Biochemist: The target is a MarR-family DNA-binding transcriptional regulator from Paenibacillaceae: MKKPSIGKMLSYVHRINQKELAGILKPFDIGGGGHHSYLKAILSNPGLNQDQLTNEVKFDKATTTRCVKQLEEAGYVYRSVDARDRRSYLLYPTQKAKDFEPVLKRILDEFSLQMTNCLSESDKQQFADLLKKIYDSKQG

The starting binder is a nanobody: EVQLVESGGGLVQPGRSLTLSCAASGFSSSIFIEGWYRQAPGKQRELVAAIKDILWYYADSVKGRFTISRDNAKNSIYLQMNSLRPEDTALYYCAAIIRSNFRGYWGQGTQVTVSS

Predicted complex (target, then binder):
């Protein structure tokens, strides 16, 4: 029996994850395709510029621009001109985002736990560590 | 078979209160998140309130006026609606997402009409 490559398995798990999360988050006007990752990053690090946010989430600049615009239109994010560089904008969560954050966090935490229910706690930690190694290797 | 049955709708005057109830049955798995939605004539369905465990979230238009709650013993959720306004007129739906497969289920809806 030919087993799928690591690349195929990662793609499949990601696709299923995004489809399920999109359904859960749509009532809150949060789009699919990683929009929650951008919102989470801005909630955790208010005042990031777009380049810093792109580096944090690891998508391209065009995707970052689209997602930030959609989060702004949904009322979760606002931008402010950077006093040090007036061509740049800093990104901040709105009060709506701050009010939603506990629910978002609980949704994401429980979703992540259920996604890895087949793993023991030690295997979950090992998987996370291995994933981080791959993640870090892509930052160069 | 999962069923969600809303009750408590009706015609009320502005400024008055109503309590909506949603009884859930037929669940073989626990609920991931649940809430109340509404659809006014000519408008899209919108989230009114959601409850996730002991956490809750409200649409801006209802904050301070509406309260969602859950009675686990009765397997029911409620929406207390105070200071009702004509713009609250809508068909109100109970909805739930199930932990086992993240599928969404909807009730048939209960009509709330706020007019003098």

Where do they meet?

Structural biologist: On a largely helical target surface, where hydrophobic Ile24, Phe28, Val103 and Ile107 lie alongside charged Arg106 and Glu110. Numbering runs sequentially along each chain, without an antibody scheme. All structures and outcomes here are computed, not measured, and may be mistaken.

Biochemist: The binder's Lys52, in CDR2, rests against target Arg106 and forms a salt bridge with Glu110. Is Lys52 to Val expected to increase affinity?

Structural biologist: Yes, a large increase is expected. Valine meets the target's Phe28, Val103 and Ile107, a patch that probably prefers a compact hydrophobic group to a long charged one. This candidate becomes the baseline for further edits.

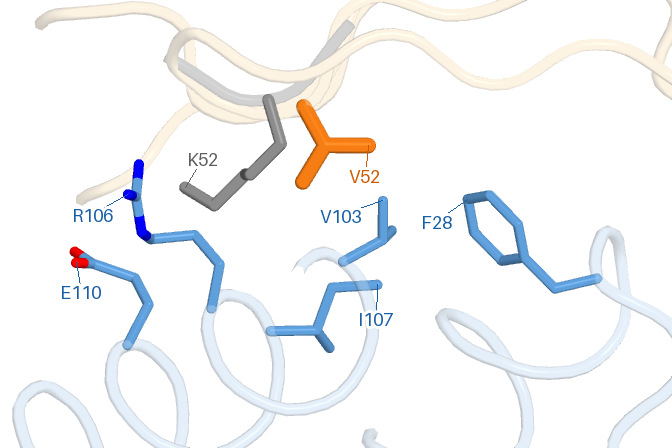
Lys52 to Val, with the old side chain gray, the new one orange, and target Phe28, Val103, Arg106, Ile107 and Glu110 blue. Dashes in these pictures mark polar contacts in a single prediction; some don't hold up in repeat predictions, and the text doesn't count them.

Biochemist: Nearby, binder Ile54 has no steady target contact. Is Ile54 to Asp a help, a hindrance or neither?

Structural biologist: A predicted help. Aspartate forms a salt bridge with target Arg106, apparently putting an idle position to use. The baseline now carries Val52 and Asp54.

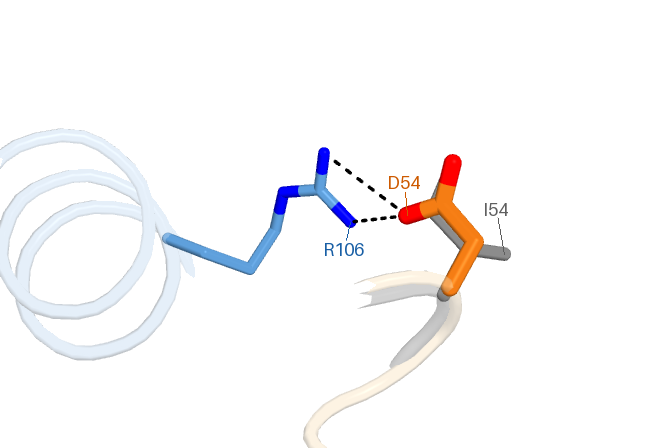
Ile54 to Asp beside target Arg106.

Biochemist: In that baseline, Val52 touches target Val103. Val52 to Tyr: keep, cut or indifferent?

Structural biologist: Cut; predicted binding worsens sharply. No reliable pose emerges, so it is only a guess that the ring is too big.

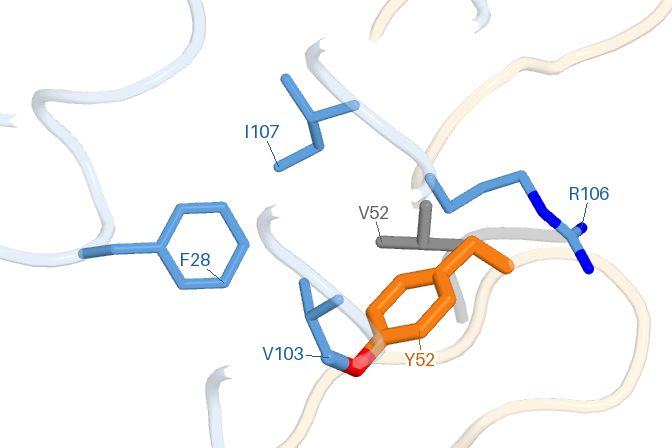
Val52 to Tyr with target Phe28, Val103, Arg106 and Ile107.

Biochemist: CDR2's Leu55 lies against target Pro102, Val103 and Arg106. Is Leu55 to Asn better, worse or a tie?

Structural biologist: A computed tie, so leucine stays. Asparagine still reaches Pro102 and Val103, which may be enough, although binder Asp54 loses its salt bridge.

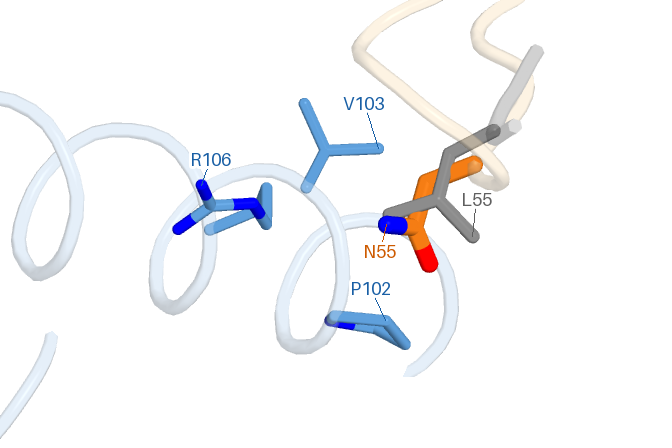
Leu55 to Asn with target Pro102, Val103 and Arg106.

Biochemist: In CDR3, Phe102 nestles against target Ile24, Glu110, Phe111 and Gln114. Would Phe102 to Asp be a step backward?

Structural biologist: Yes, a large one in the prediction. Those contacts vanish, and aspartate sits near target Glu20, probably adding charge repulsion to the lost packing.

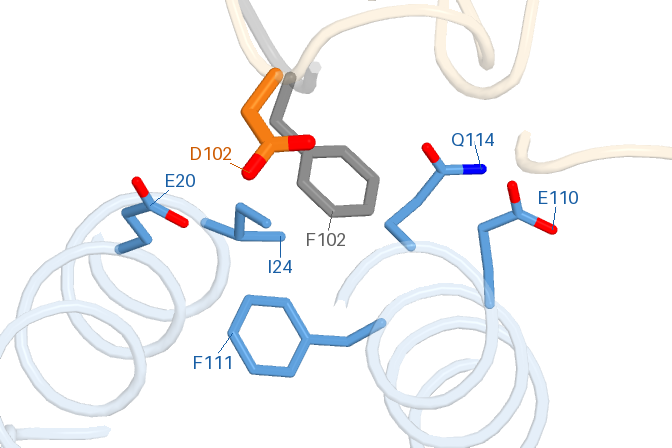
Phe102 to Asp with target Glu20, Ile24, Glu110, Phe111 and Gln114.

Biochemist: CDR3's Arg99 leans on target Glu110 and forms a salt bridge with it. Should Arg99 to Met raise affinity?

Structural biologist: No, a decrease is expected. Methionine touches target Glu110 and Gln114, but neutral packing seems a poor substitute for paired charges.

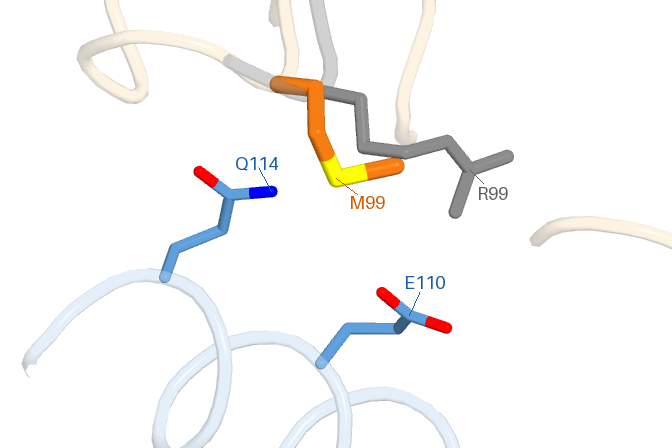
Arg99 to Met with target Glu110 and Gln114.

Biochemist: Phe32, in CDR1, covers target Arg106, Ile107 and Glu110. What is your verdict on Phe32 to Gly?

Structural biologist: A major hindrance, as modelled. Glycine makes no lasting contact, presumably leaving bare the surface that the ring covers.

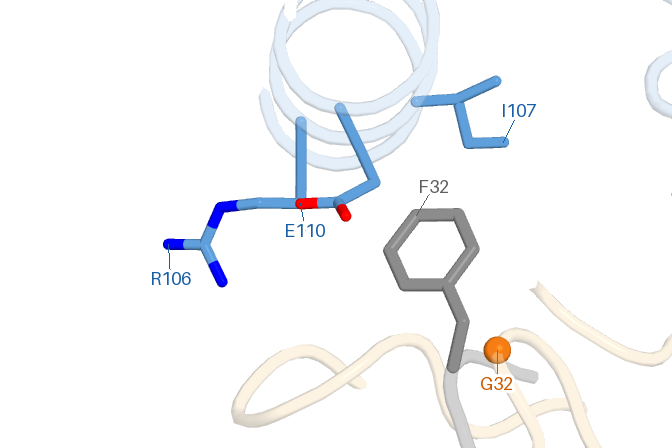
Phe32 to Gly with target Arg106, Ile107 and Glu110.

Biochemist: Would you keep or cut Phe32 to Arg, which swaps that same ring for a long, positive side chain?

Structural biologist: Cut; computed binding is far worse. There is no trustworthy pose to explain why, though both edits here suggest that the ring matters.

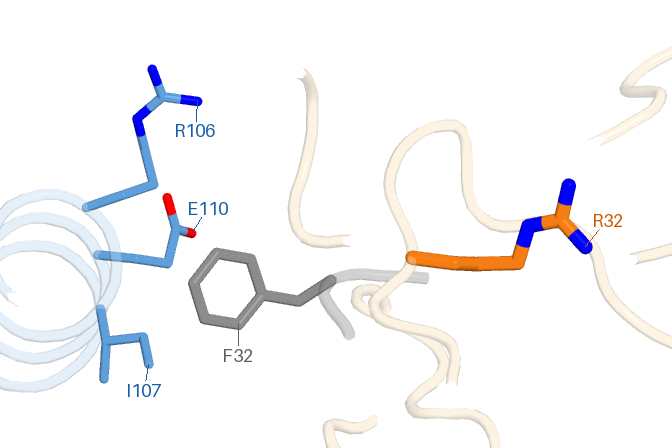
Phe32 to Arg, laid onto the earlier design's pose, with target Arg106, Ile107 and Glu110.

Biochemist: Back to binder Leu55, on target Pro102, Val103 and Arg106. How would you tag Leu55 to Trp?

Structural biologist: Far worse, by prediction. Tryptophan retains only Val103, and the binder's framework Asp60 loses its salt bridge to target Lys96. The bulky ring may shift how the binder sits.

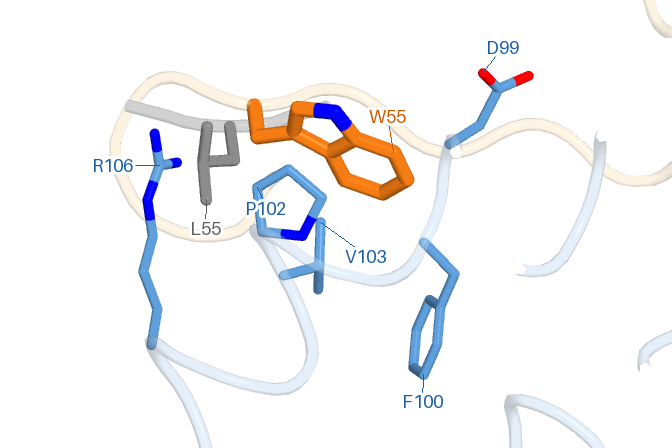
Leu55 to Trp with target Asp99, Phe100, Pro102, Val103 and Arg106.

Biochemist: Arg99 to Glu reverses the binder charge paired with target Glu110. Is that a setback?

Structural biologist: Yes, modelled binding worsens. Glutamate bridges to target Arg106, but binder Asp54 and Leu55 lose their hold on that residue. The new bridge thus seems merely a trade, with repulsion from nearby Glu110 as an added cost.

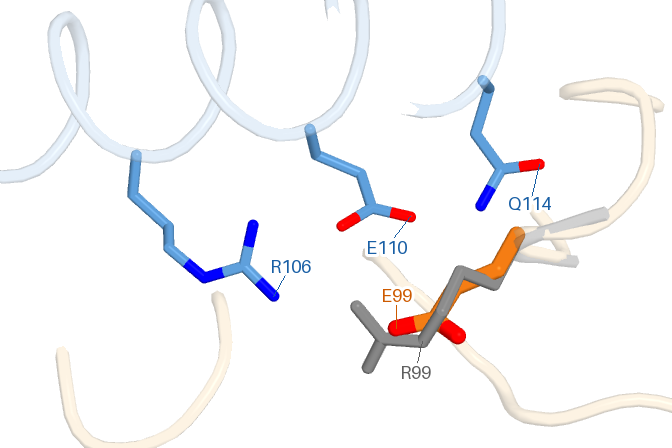
Arg99 to Glu with target Arg106, Glu110 and Gln114.

Biochemist: Binder Asp54 pairs with target Arg106. Is Asp54 to Trp expected to strengthen binding?

Structural biologist: No, little change is expected, and aspartate stays. Tryptophan lies against Arg106, so packing can apparently stand in for the salt bridge here.

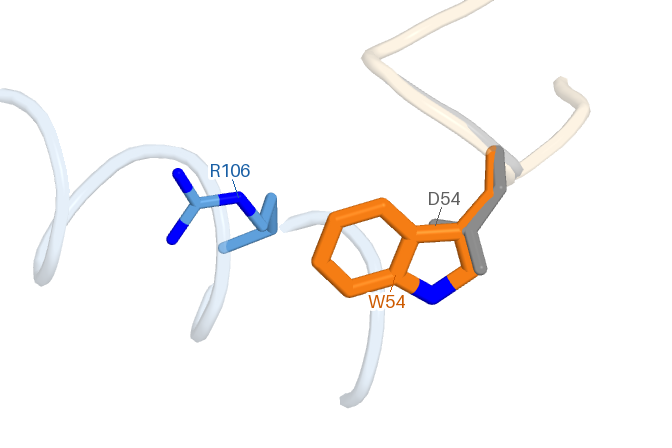
Asp54 to Trp beside target Arg106.

Biochemist: Does Phe102 to Val help or hinder, given the binder ring's contacts with target Ile24, Glu110, Phe111 and Gln114?

Structural biologist: It hinders predicted binding. Valine keeps Ile24 and picks up target Glu20 but loses the rest. Though hydrophobic, it is probably too short to span the patch.

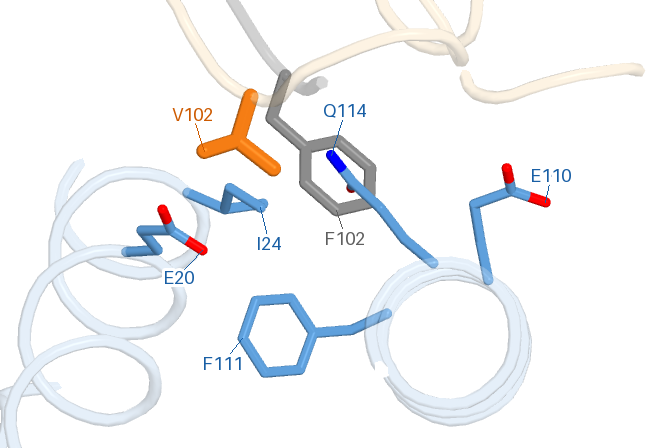
Phe102 to Val with target Glu20, Ile24, Glu110, Phe111 and Gln114.

Biochemist: What is your call on Leu55 to Phe, at the binder position facing target Pro102, Val103 and Arg106?

Structural biologist: Cut; binding is expected to weaken. The ring touches Pro102 and Arg106 but misses Val103, and binder Asp54 loses its bridge. A flat ring may fit this spot less well than leucine.

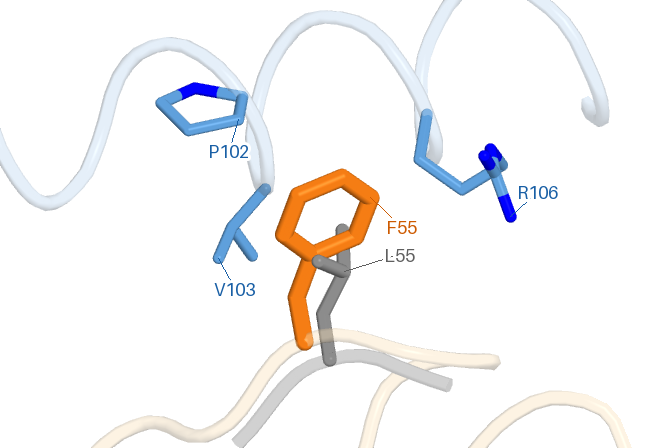
Leu55 to Phe with target Pro102, Val103 and Arg106.

Biochemist: Arg99 to Ile puts a branched hydrophobic group where the binder bridges to target Glu110. Better, worse or a tie?

Structural biologist: Worse, as computed. Isoleucine still touches Glu110 but cannot pair with its charge. Together with methionine and glutamate, that points to a need for positive charge here.

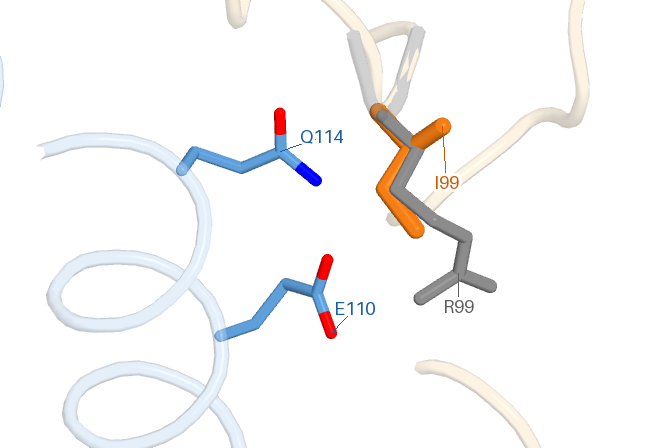
Arg99 to Ile with target Glu110 and Gln114.

Biochemist: CDR2's Tyr57 sits against target Phe28 and Phe100. Would Tyr57 to Trp lose ground?

Structural biologist: No, the prediction is more like standing still, so tyrosine remains. Tryptophan meets the same partners, suggesting that either aromatic ring serves.

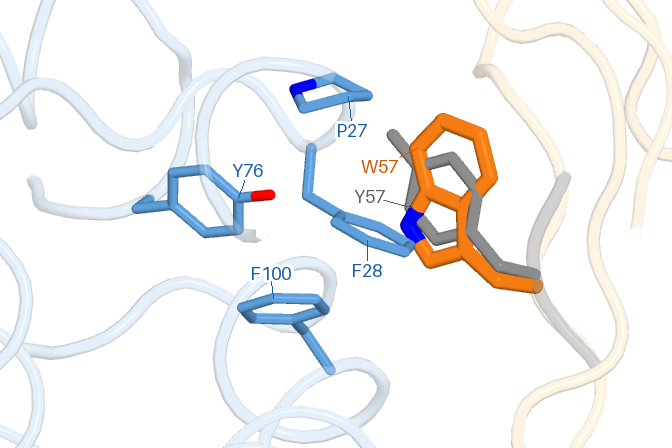
Tyr57 to Trp with target Pro27, Phe28, Tyr76 and Phe100.

Biochemist: Asp54 to Glu lengthens the binder side chain that pairs with target Arg106. Should affinity rise?

Structural biologist: No real change is expected. Glutamate makes the same bridge, perhaps because arginine is flexible enough to accommodate either length. The baseline keeps aspartate.

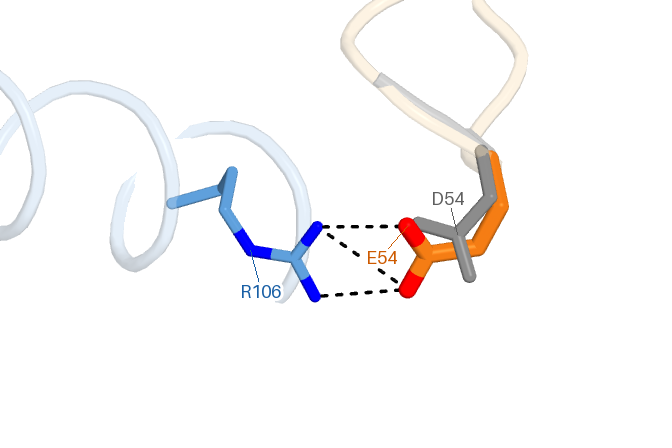
Asp54 to Glu beside target Arg106.

Biochemist: Phe102 to Tyr adds a hydroxyl to the binder ring touching target Ile24, Glu110, Phe111 and Gln114. Help, hindrance or neither?

Structural biologist: A large predicted hindrance. Tyrosine trades Glu110 for target Glu20 and keeps the others, while binder Phe32 and Asp53 stop packing against target Arg106. The hydroxyl may be poorly accommodated, but the contacts don't fully explain so large a loss.

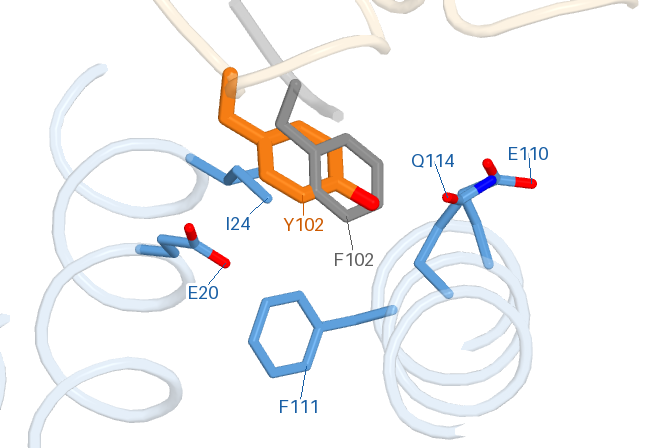
Phe102 to Tyr with target Glu20, Ile24, Glu110, Phe111 and Gln114.

Biochemist: Leu55 to Asp puts an acid where the binder meets target Pro102, Val103 and Arg106. Keep, cut or indifferent?

Structural biologist: Cut; modelled binding declines. Aspartate keeps Pro102 and bridges to Arg106, but binder Asp54 loses its own bridge, and the Val103 contact goes. Of the replacements here, only asparagine touches both Pro102 and Val103, and only it ties, so that pairing probably matters.

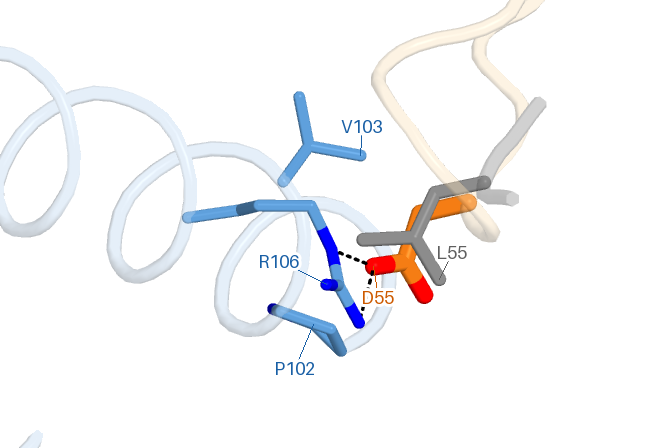
Leu55 to Asp with target Pro102, Val103 and Arg106.

Biochemist: Which candidate ranks highest overall?

Structural biologist: The baseline carrying Lys52 to Val and Ile54 to Asp. It has a confidently modelled interface and is predicted to bind far better than the start. Its sequence is: EVQLVESGGGLVQPGRSLTLSCAASGFSSSIFIEGWYRQAPGKQRELVAAIVDDLWYYADSVKGRFTISRDNAKNSIYLQMNSLRPEDTALYYCAAIIRSNFRGYWGQGTQVTVSS

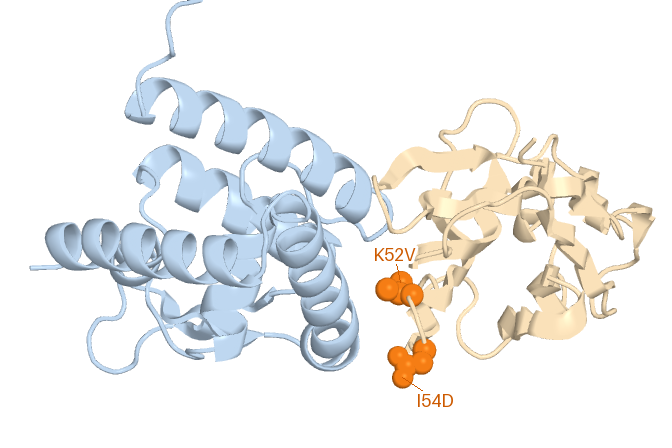
The whole complex, with the target pale blue, the binder pale orange, and the binder's Val52 and Asp54 side chains as orange spheres.

Biochemist: So what does this target want from a binder?

Structural biologist: The predictions favor closely fitted packing supported by charge pairs. On the binder, that means phenylalanine at 32 against target Ile107 and its neighbours, and at 102 against target Ile24 and Phe111. Position 52 does best with compact, hydrophobic valine on target Val103, while 55 suits leucine or asparagine, reaching both Pro102 and Val103 on the target.

Binder position 99 favors arginine opposite target Glu110. There is more freedom at 54, where aspartate, glutamate or tryptophan can engage target Arg106, and at 57, where tyrosine or tryptophan serves.

The predictions argue against lysine or tyrosine at binder position 52, aromatic rings or aspartate at 55, losing the positive charge at 99, and removing the ring at 32 or 102. At 102, even an added hydroxyl is expected to cost a great deal.